# Designing a minibinder for YbeY

The target is endoribonuclease YbeY from Jonquetella anthropi.

Target sequence: MKVSLAWEKSEAGGLLEEWLASHQGDLSCVLEELYRENFPESSGWDELEISLQFLDEEAMAALNGQYRGENRPTDVLSFPLWENDGHLELPPAGGVLPLGDLVFCRPVLDANAAAAGTSVQSELALLLAHGALHLIAWDHDTEERRAAMWAVQERYRQRILERAGACVKEG

Starting binder sequence: MSPEALKALKILARFLSFYLRRRFRGIRIRFYPRRTPDGEEVFVAEVELEDAEDLEELEEILKRYRRIFRRPGRVYFIVRIR

Predicted structure:
């Protein structure tokens, strides 16, 4: 099973879109490992597809207002296609399974990175791993599920950065 | 429908359009608000499919996106084959 990332070029993602394009192969490989370990049903498909979207603050605030009741931007929103009431309802196996959309707001990621003293690439890596788990109906509505999800997403954030960091020398 | 809900529907329509154009060759998609005879404002998504053999897959995807769209507002899908 392979993972593919698809996004439409925009100005909203800025340098993060360039980073994604430069490291798409490494990101796909890490996400394949994530799904092999945490999504056993994935063996039924040749490919899992994730759509990535970038929005400015105004657009994200509109979306966040409708889905979370907060009329302000947030760092990420996830739209899993096959989730229903906390469970996956997958189509017949075979071929390409589109998992859904992950929607990012770069200005919020920039602010979070600055506050945490980390790179914006580290923030995106965390949210990619986090979003990948949400697309297969993982949730953090209890303390135990939150801790488990945090552990997995942190491990895969590190694996993403190790691969991307190993490839960047002069930047 | 509120202006905020309409804006959210337009954003989600853009996400759906991006997926559909990548998946279905020659597909055409249009989105617009419409007022029913009862005065209710709804969002209409017209989808023109070039190849009839893609219809079953298209309808399954639209069924899933209809649930996503439901939070901001009511959406009607009109599917045609060219």
């Amino acid at each position: 099973m392979k993972v593919s990332l698809a996004w439409e070029k925009s100005e909203a993602g800025g340098l993060l879109e360039e980073w994604l394009a430069s490291h798409q192969g490494d990101l796909s490989c890490v996400l394949e490992e994530l799904y092999r370990e945490n999504f056993p049903e994935s063996s039924g498909w040749d490919e899992l597809e994730i759509s990535l979207q970038f929005l400015d603050e105004e657009a994200m605030a509109a979306l966040n207002g409708q889905y979370r009741g907060e009329n302000r931007p947030t760092d990420v929103l996830s739209f899993p296609l096959w989730e229903n009431d906390g469970h996956l309802e997958l189509p017949p196996a075979g071929g390409v399974l589109p998992l859904g959309d992950l929607v990012f707001c770069r200005p919020v990621l920039d602010a979070n990175a600055a506050a945490a003293g980390t790179s914006v690439q580290s923030e995106l890596a965390l949210l990619l791993a986090h979003g990948a788990l949400h697309l297969i109906a993982w949730d953090h509505d209890t303390e135990e599920r939150r801790a488990a999800m945090w552990a997995v997403q942190e491990r895969y954030r590190q694996r993403i950065l190790e691969r991307a960091g190993a490839c960047v020398k002069e930047g | 429908m509120s202006p905020e809900a309409l804006k959210a529907l337009k954003i989600l329509a853009r996400f759906l359009s991006f997926y559909l154009r990548r998946r279905f060759r020659g597909i055409r998609i249009r989105f617009y608000p419409r007022r029913t005879p009862d005065g209710e404002e709804v969002f209409v998504a017209e989808v023109e499919l070039e190849d009839a053999e893609d219809l079953e897959e298209l309808e399954e995807i639209l069924k899933r996106y209809r649930r996503i769209f439901r939070r901001p507002g009511r959406v009607y899908f009109i599917v045609r084959i060219r």

All structures and binding outcomes here are computed predictions, and none has been measured.

1. Problem: Are the substitutions Y19F, R64A and P72N together predicted to favor binding?

Solution: No, they are predicted to be unfavorable. Binder Phe19 rests on target Pro98 as the tyrosine did. In the second helix, Ala64 still touches target Leu81 and Trp82 but cannot keep arginine's salt bridge to Glu89, while Asn72 keeps target Gln66 and lets go of Tyr67. Either loss could matter, and the starting design stays.

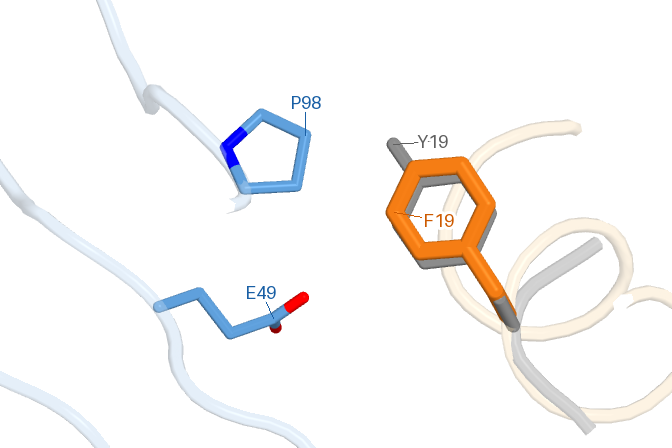
Y19F near target Glu49 and Pro98, with the old side chain gray, the new one orange and target residues blue, as in all close-ups. These views use one predicted model apiece and draw its polar contacts as dashes; the text counts only contacts that most of the models share.

2. Problem: True or false: P72V weakens the binder's predicted hold on the target.

Solution: False, the predicted hold is stronger. Like proline, binder Val72 lies against target Gln66 and Tyr67. Nearby, binder Ile68 trades its backbone hydrogen bond to Tyr67 for packing, and Ala8 reaches target Leu63. Valine may let the helix settle more comfortably, though the contacts give no clear cause. P72V is carried forward.

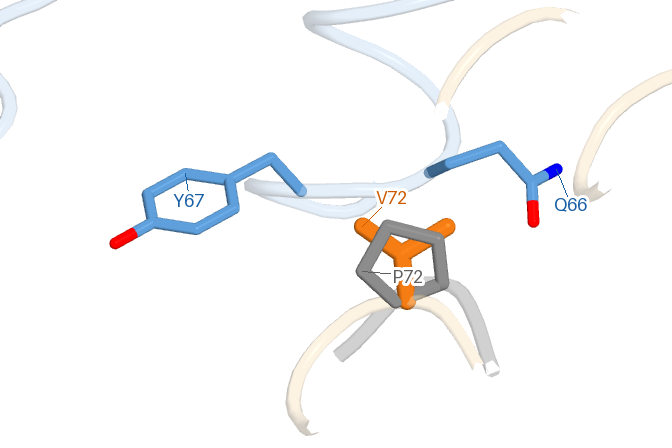
P72V beside target Gln66 and Tyr67.

3. Problem: Will the target be bound less tightly in the model after I11N, F18Y and I61T?

Solution: Yes, far less tightly in the model, which finds no reliable placement for the mutant. Binder Ile11 had covered target Leu55, Ala59 and Leu63, Phe18 lay along Ala6, Trp7 and Glu8, and Ile61 touched Trp82. Each substitution adds polarity at a largely nonpolar contact, a plausible cost that cannot be pinned on any one of them. All are dropped.

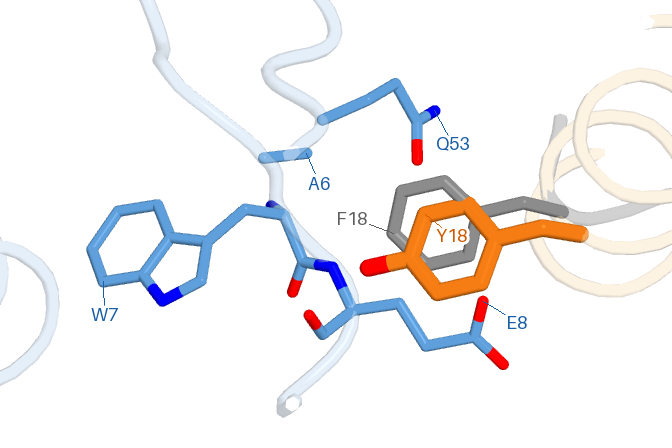
F18Y laid onto the earlier pose, with target Ala6, Trp7, Glu8 and Gln53.

4. Problem: What happens to predicted binding in the E4S, Y65N, I68V mutant?

Solution: It likely falls sharply, and the binder docks differently. Binder Tyr65 had packed on target Leu81 and hydrogen-bonded to Asp101, whereas Asn65 finds no lasting partner. Binder position 68 moves from target Tyr67 and Phe79 to Gln66, and position 4 from Gln66 to hydrogen bonds with Asp56. Shrinking the second helix's side chains may remove its anchors. The best design so far stands.

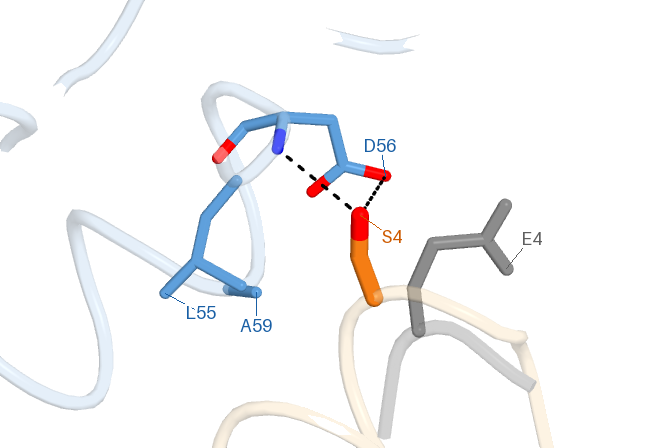
E4S, with the old binder laid onto the new pose, near target Leu55, Asp56 and Ala59.

5. Problem: Would you expect R22I to be a favorable change?

Solution: No, it is predicted to be strongly unfavorable. From the first helix, binder Arg22 packs on target Ala6, forms a salt bridge with Glu49 and hydrogen-bonds to Ser51. The short, uncharged isoleucine only grazes Ala6 and Glu49. Because this substitution comes alone, it is good evidence that this patch of target strand suits a long, positive side chain. Arg22 stays.

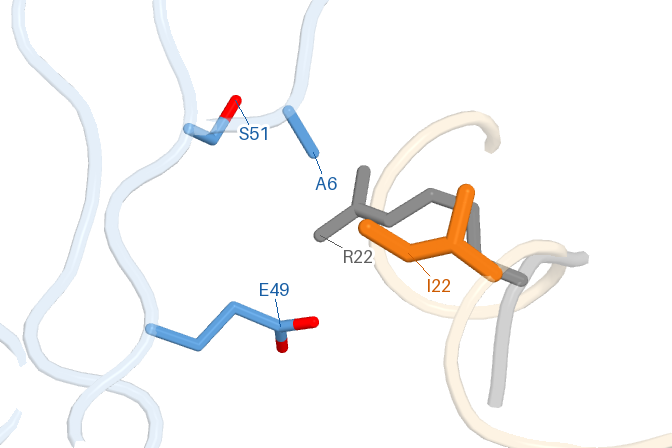
R22I beside target Ala6, Glu49 and Ser51.

6. Problem: True or false: E4D, A8F and F18Y make a weaker binder in the model.

Solution: True, predicted binding is much weaker, with no dependable docked structure. Binder Glu4 had touched target Gln66, and little Ala8 sat against Leu63 and Gln66, where a phenyl ring may not fit. F18Y, over target residues 6 to 8, has now appeared in two heavy losses, but never alone, so it is only a suspect. Nothing is kept.

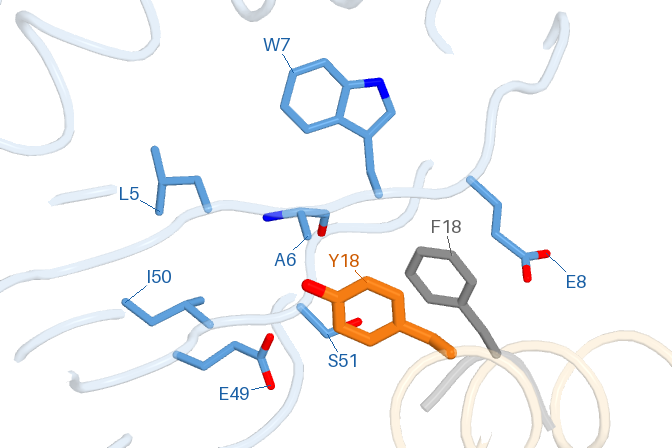
F18Y with target Ala6, Trp7, Glu8, Glu49 and Ser51.

7. Problem: Is a looser grip on the target expected after F15R, Y19K and R22F?

Solution: Yes, a far looser one is expected, and the mutant has no convincing position on the target. Arg15 puts a charge where the binder's phenylalanine packed on target Gln53, Leu63, Asp101 and Val103. Lys19 replaces the ring on target Pro98, and Phe22 cannot pair with target Glu49. Losing Arg22 was costly on its own, so this says little about the other substitutions. All are discarded.

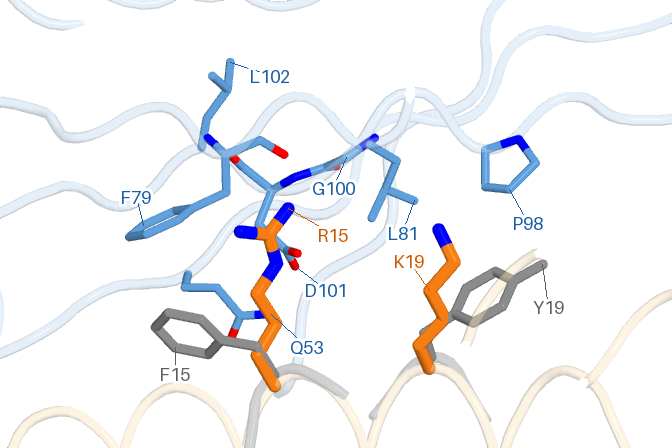
F15R and Y19K laid onto the earlier pose, with target Gln53, Phe79, Leu81, Pro98 and Asp101.

8. Problem: What does F15L do to predicted binding?

Solution: It likely stays put. Binder Leu15 keeps target Gln53, Asp101 and Val103, and exchanges Leu63 for Phe79. The site seems to accept a sizeable hydrophobic side chain without needing an aromatic ring. With no clear gain, Phe15 remains.

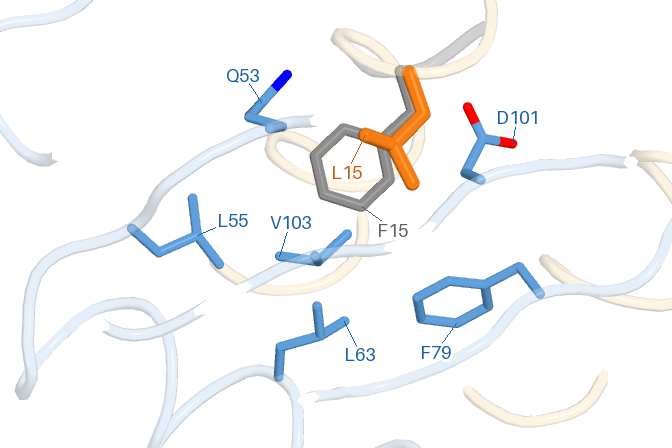
F15L among target Gln53, Leu55, Leu63, Phe79, Asp101 and Val103.

9. Problem: Does the model favor R14T together with F15I?

Solution: No, predicted binding is worse. Binder Arg14 had only brushed target Glu8, Phe54 and Leu55, and Thr14 makes no stable contact. Ile15 keeps target Gln53 and Asp101 but loses Leu63 and Val103. Isoleucine branches closer to the backbone than leucine and may fill this site less well, although R14T could contribute. Neither is kept.

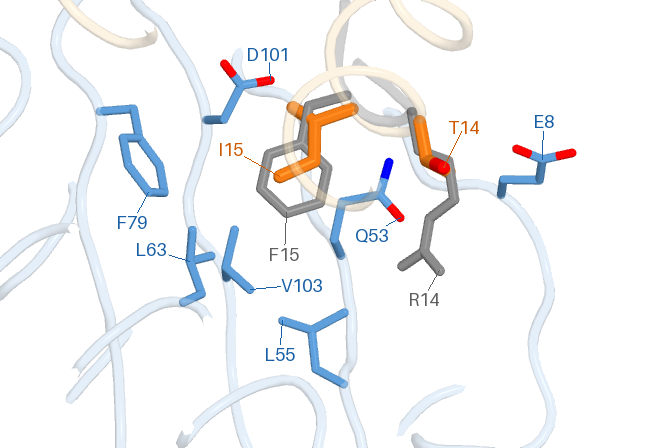
F15I and R14T with target Glu8, Gln53, Leu55, Leu63 and Val103.

10. Problem: True or false: E4L and Y19R lower the predicted affinity.

Solution: False, predicted affinity rises. Binder Leu4 touches target Gln66 as glutamate did. Where binder Tyr19 simply rested on target Pro98, Arg19 forms salt bridges with Glu49 and Asp101, hydrogen-bonds to Ser51 and the Gly100 backbone, and packs along Leu81, Pro98 and Gly100. Arginine's long stem and charged tip suit this acidic patch and probably explain the gain, though neither substitution is tested alone. Both join the best design so far.

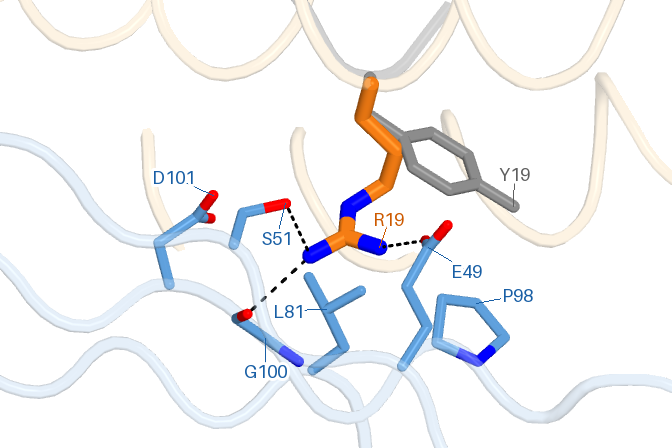
Y19R among target Glu49, Ser51, Leu81, Pro98, Gly100 and Asp101.

11. Problem: Will S2P, R67V and R71K loosen the modelled complex?

Solution: Yes, predicted binding drops steeply and the binder shifts to another pose. Binder Arg71 had packed on target Tyr67 and hydrogen-bonded to its backbone, while Lys71 holds nothing consistently. Binder Ser2 and Arg67 had only skimmed target Gln66 and Asn84, respectively; Pro2 loses touch and Val67 grazes Gln66. Arg71 looks like the likeliest loss, suggesting that charge alone may not replace arginine. The mutant is set aside.

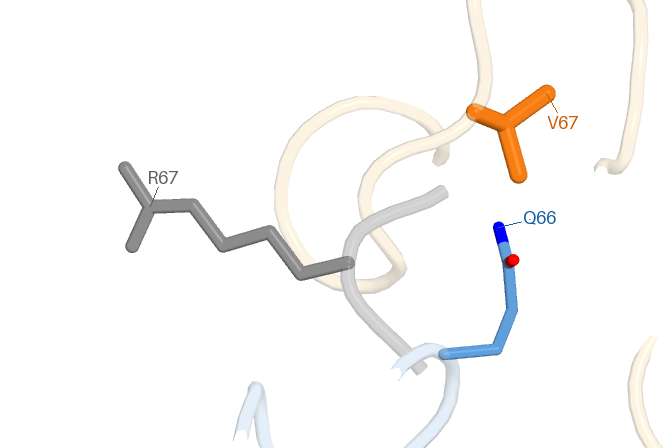
R67V, with the old binder laid onto the new pose, near target Gln66.

12. Problem: How does predicted binding respond to R14G, I68F and Y76S?

Solution: It likely goes up. Binder Phe68 keeps isoleucine's contacts with target Tyr67 and Phe79 and extends to Pro80 and Leu81, while binder Phe15 also meets Phe79. Gly14 gives up only glancing contacts, and binder position 76, on a strand, has no regular target partner before or after. The larger ring covering more hydrophobic surface is the most plausible cause, though it is not isolated. All three substitutions are carried forward.

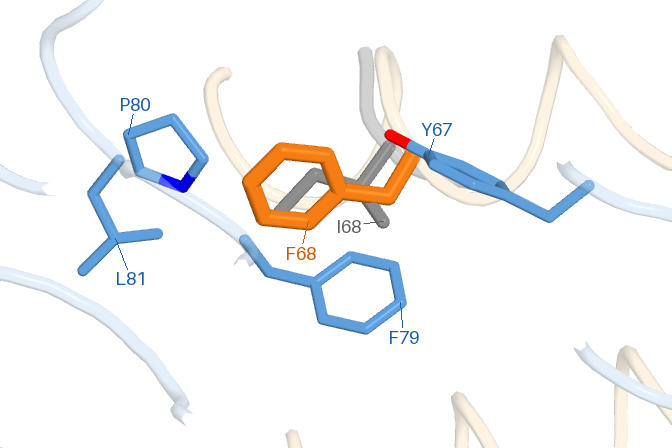
I68F with target Tyr67, Phe79, Pro80 and Leu81.

13. Problem: Is K7E favorable for predicted binding?

Solution: It is predicted to be neutral. Binder Glu7 still packs on target Ala62, but lysine's salt bridge to Glu58 becomes a close approach of like charges. The contacts do not explain why this costs so little; perhaps water screens the pair. Lys7 is retained.

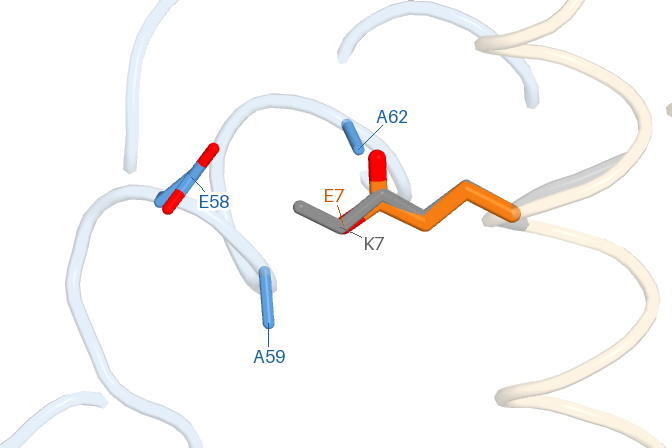
K7E beside target Glu58, Ala59 and Ala62.

14. Problem: True or false: F15L, applied to the best design so far, weakens predicted binding.

Solution: False, predicted binding barely shifts. Binder Leu15 keeps target Gln53, Phe79 and Val103, and swaps Leu63 for Asp101. Leucine thus appears to be an adequate stand-in with Arg19 and Phe68 present too. Phe15 stays.

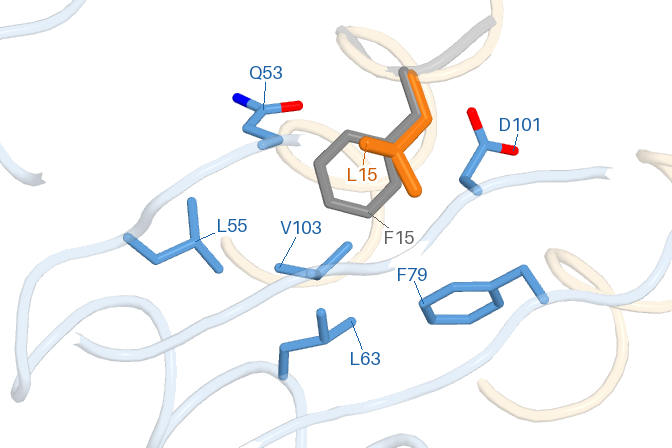
F15L with target Gln53, Leu55, Leu63, Phe79, Asp101 and Val103.

15. Problem: Will the target be held less tightly in the model after P3A?

Solution: No, the modelled hold is about equally tight. Binder position 3 lies at the start of the first helix, and neither proline nor alanine engages the target steadily, which fits the lack of effect. Pro3 is left in place.

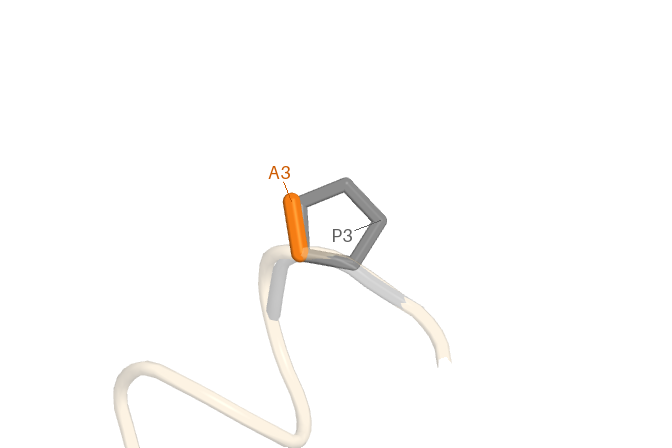
P3A, with no target residue close enough to be drawn.

The best design overall comes from mutant 12 and carries E4L, R14G, Y19R, I68F, P72V and Y76S. It is predicted to bind far better than the start, with a confidently modelled interface.

Final binder sequence: MSPLALKALKILAGFLSFRLRRRFRGIRIRFYPRRTPDGEEVFVAEVELEDAEDLEELEEILKRYRRFFRRVGRVSFIVRIR

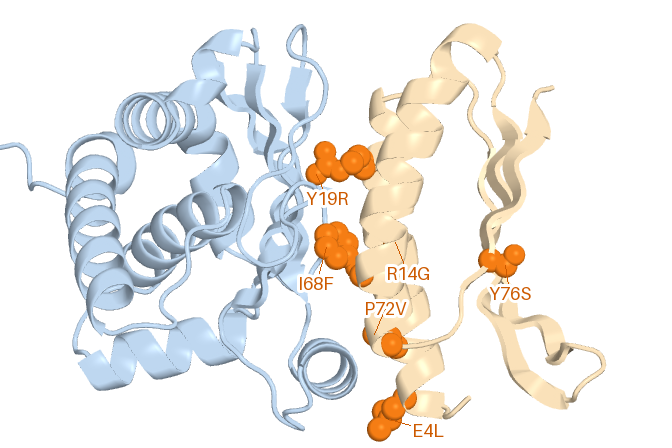
The whole final complex, with the target pale blue, the binder pale orange and side chains that differ from the start as orange spheres.

For this target, the predictions favor two helices that combine hydrophobic packing with well-placed arginines. On the first, binder Ala8, Ile11, Leu12 and Phe15 cover the surface around target Leu55, Leu63, Phe79 and Val103, and Phe18 lies along Ala6 to Glu8. Leucine also serves at position 15. Binder Arg19 and Arg22 meet the acidic patch at target Glu49 and Asp101, with Arg22 the best supported by a single substitution.

On the second helix, the predictions favor binder Phe68 against target Tyr67 and Phe79 to Leu81, and Val72 beside Gln66 and Tyr67. The best design also keeps binder Arg64 paired with target Glu89, Tyr65 bonded to Asp101, and Arg71 on Tyr67.

The clearest thing to avoid is a short hydrophobic replacement for Arg22. Added polarity at binder positions 11, 15, 18 or 61, bulk at 8 and smaller side chains at 64, 65 or 71 also accompany predicted losses, though only in combinations. Binder positions 3 and 7 look tolerant, and Arg14 appears dispensable.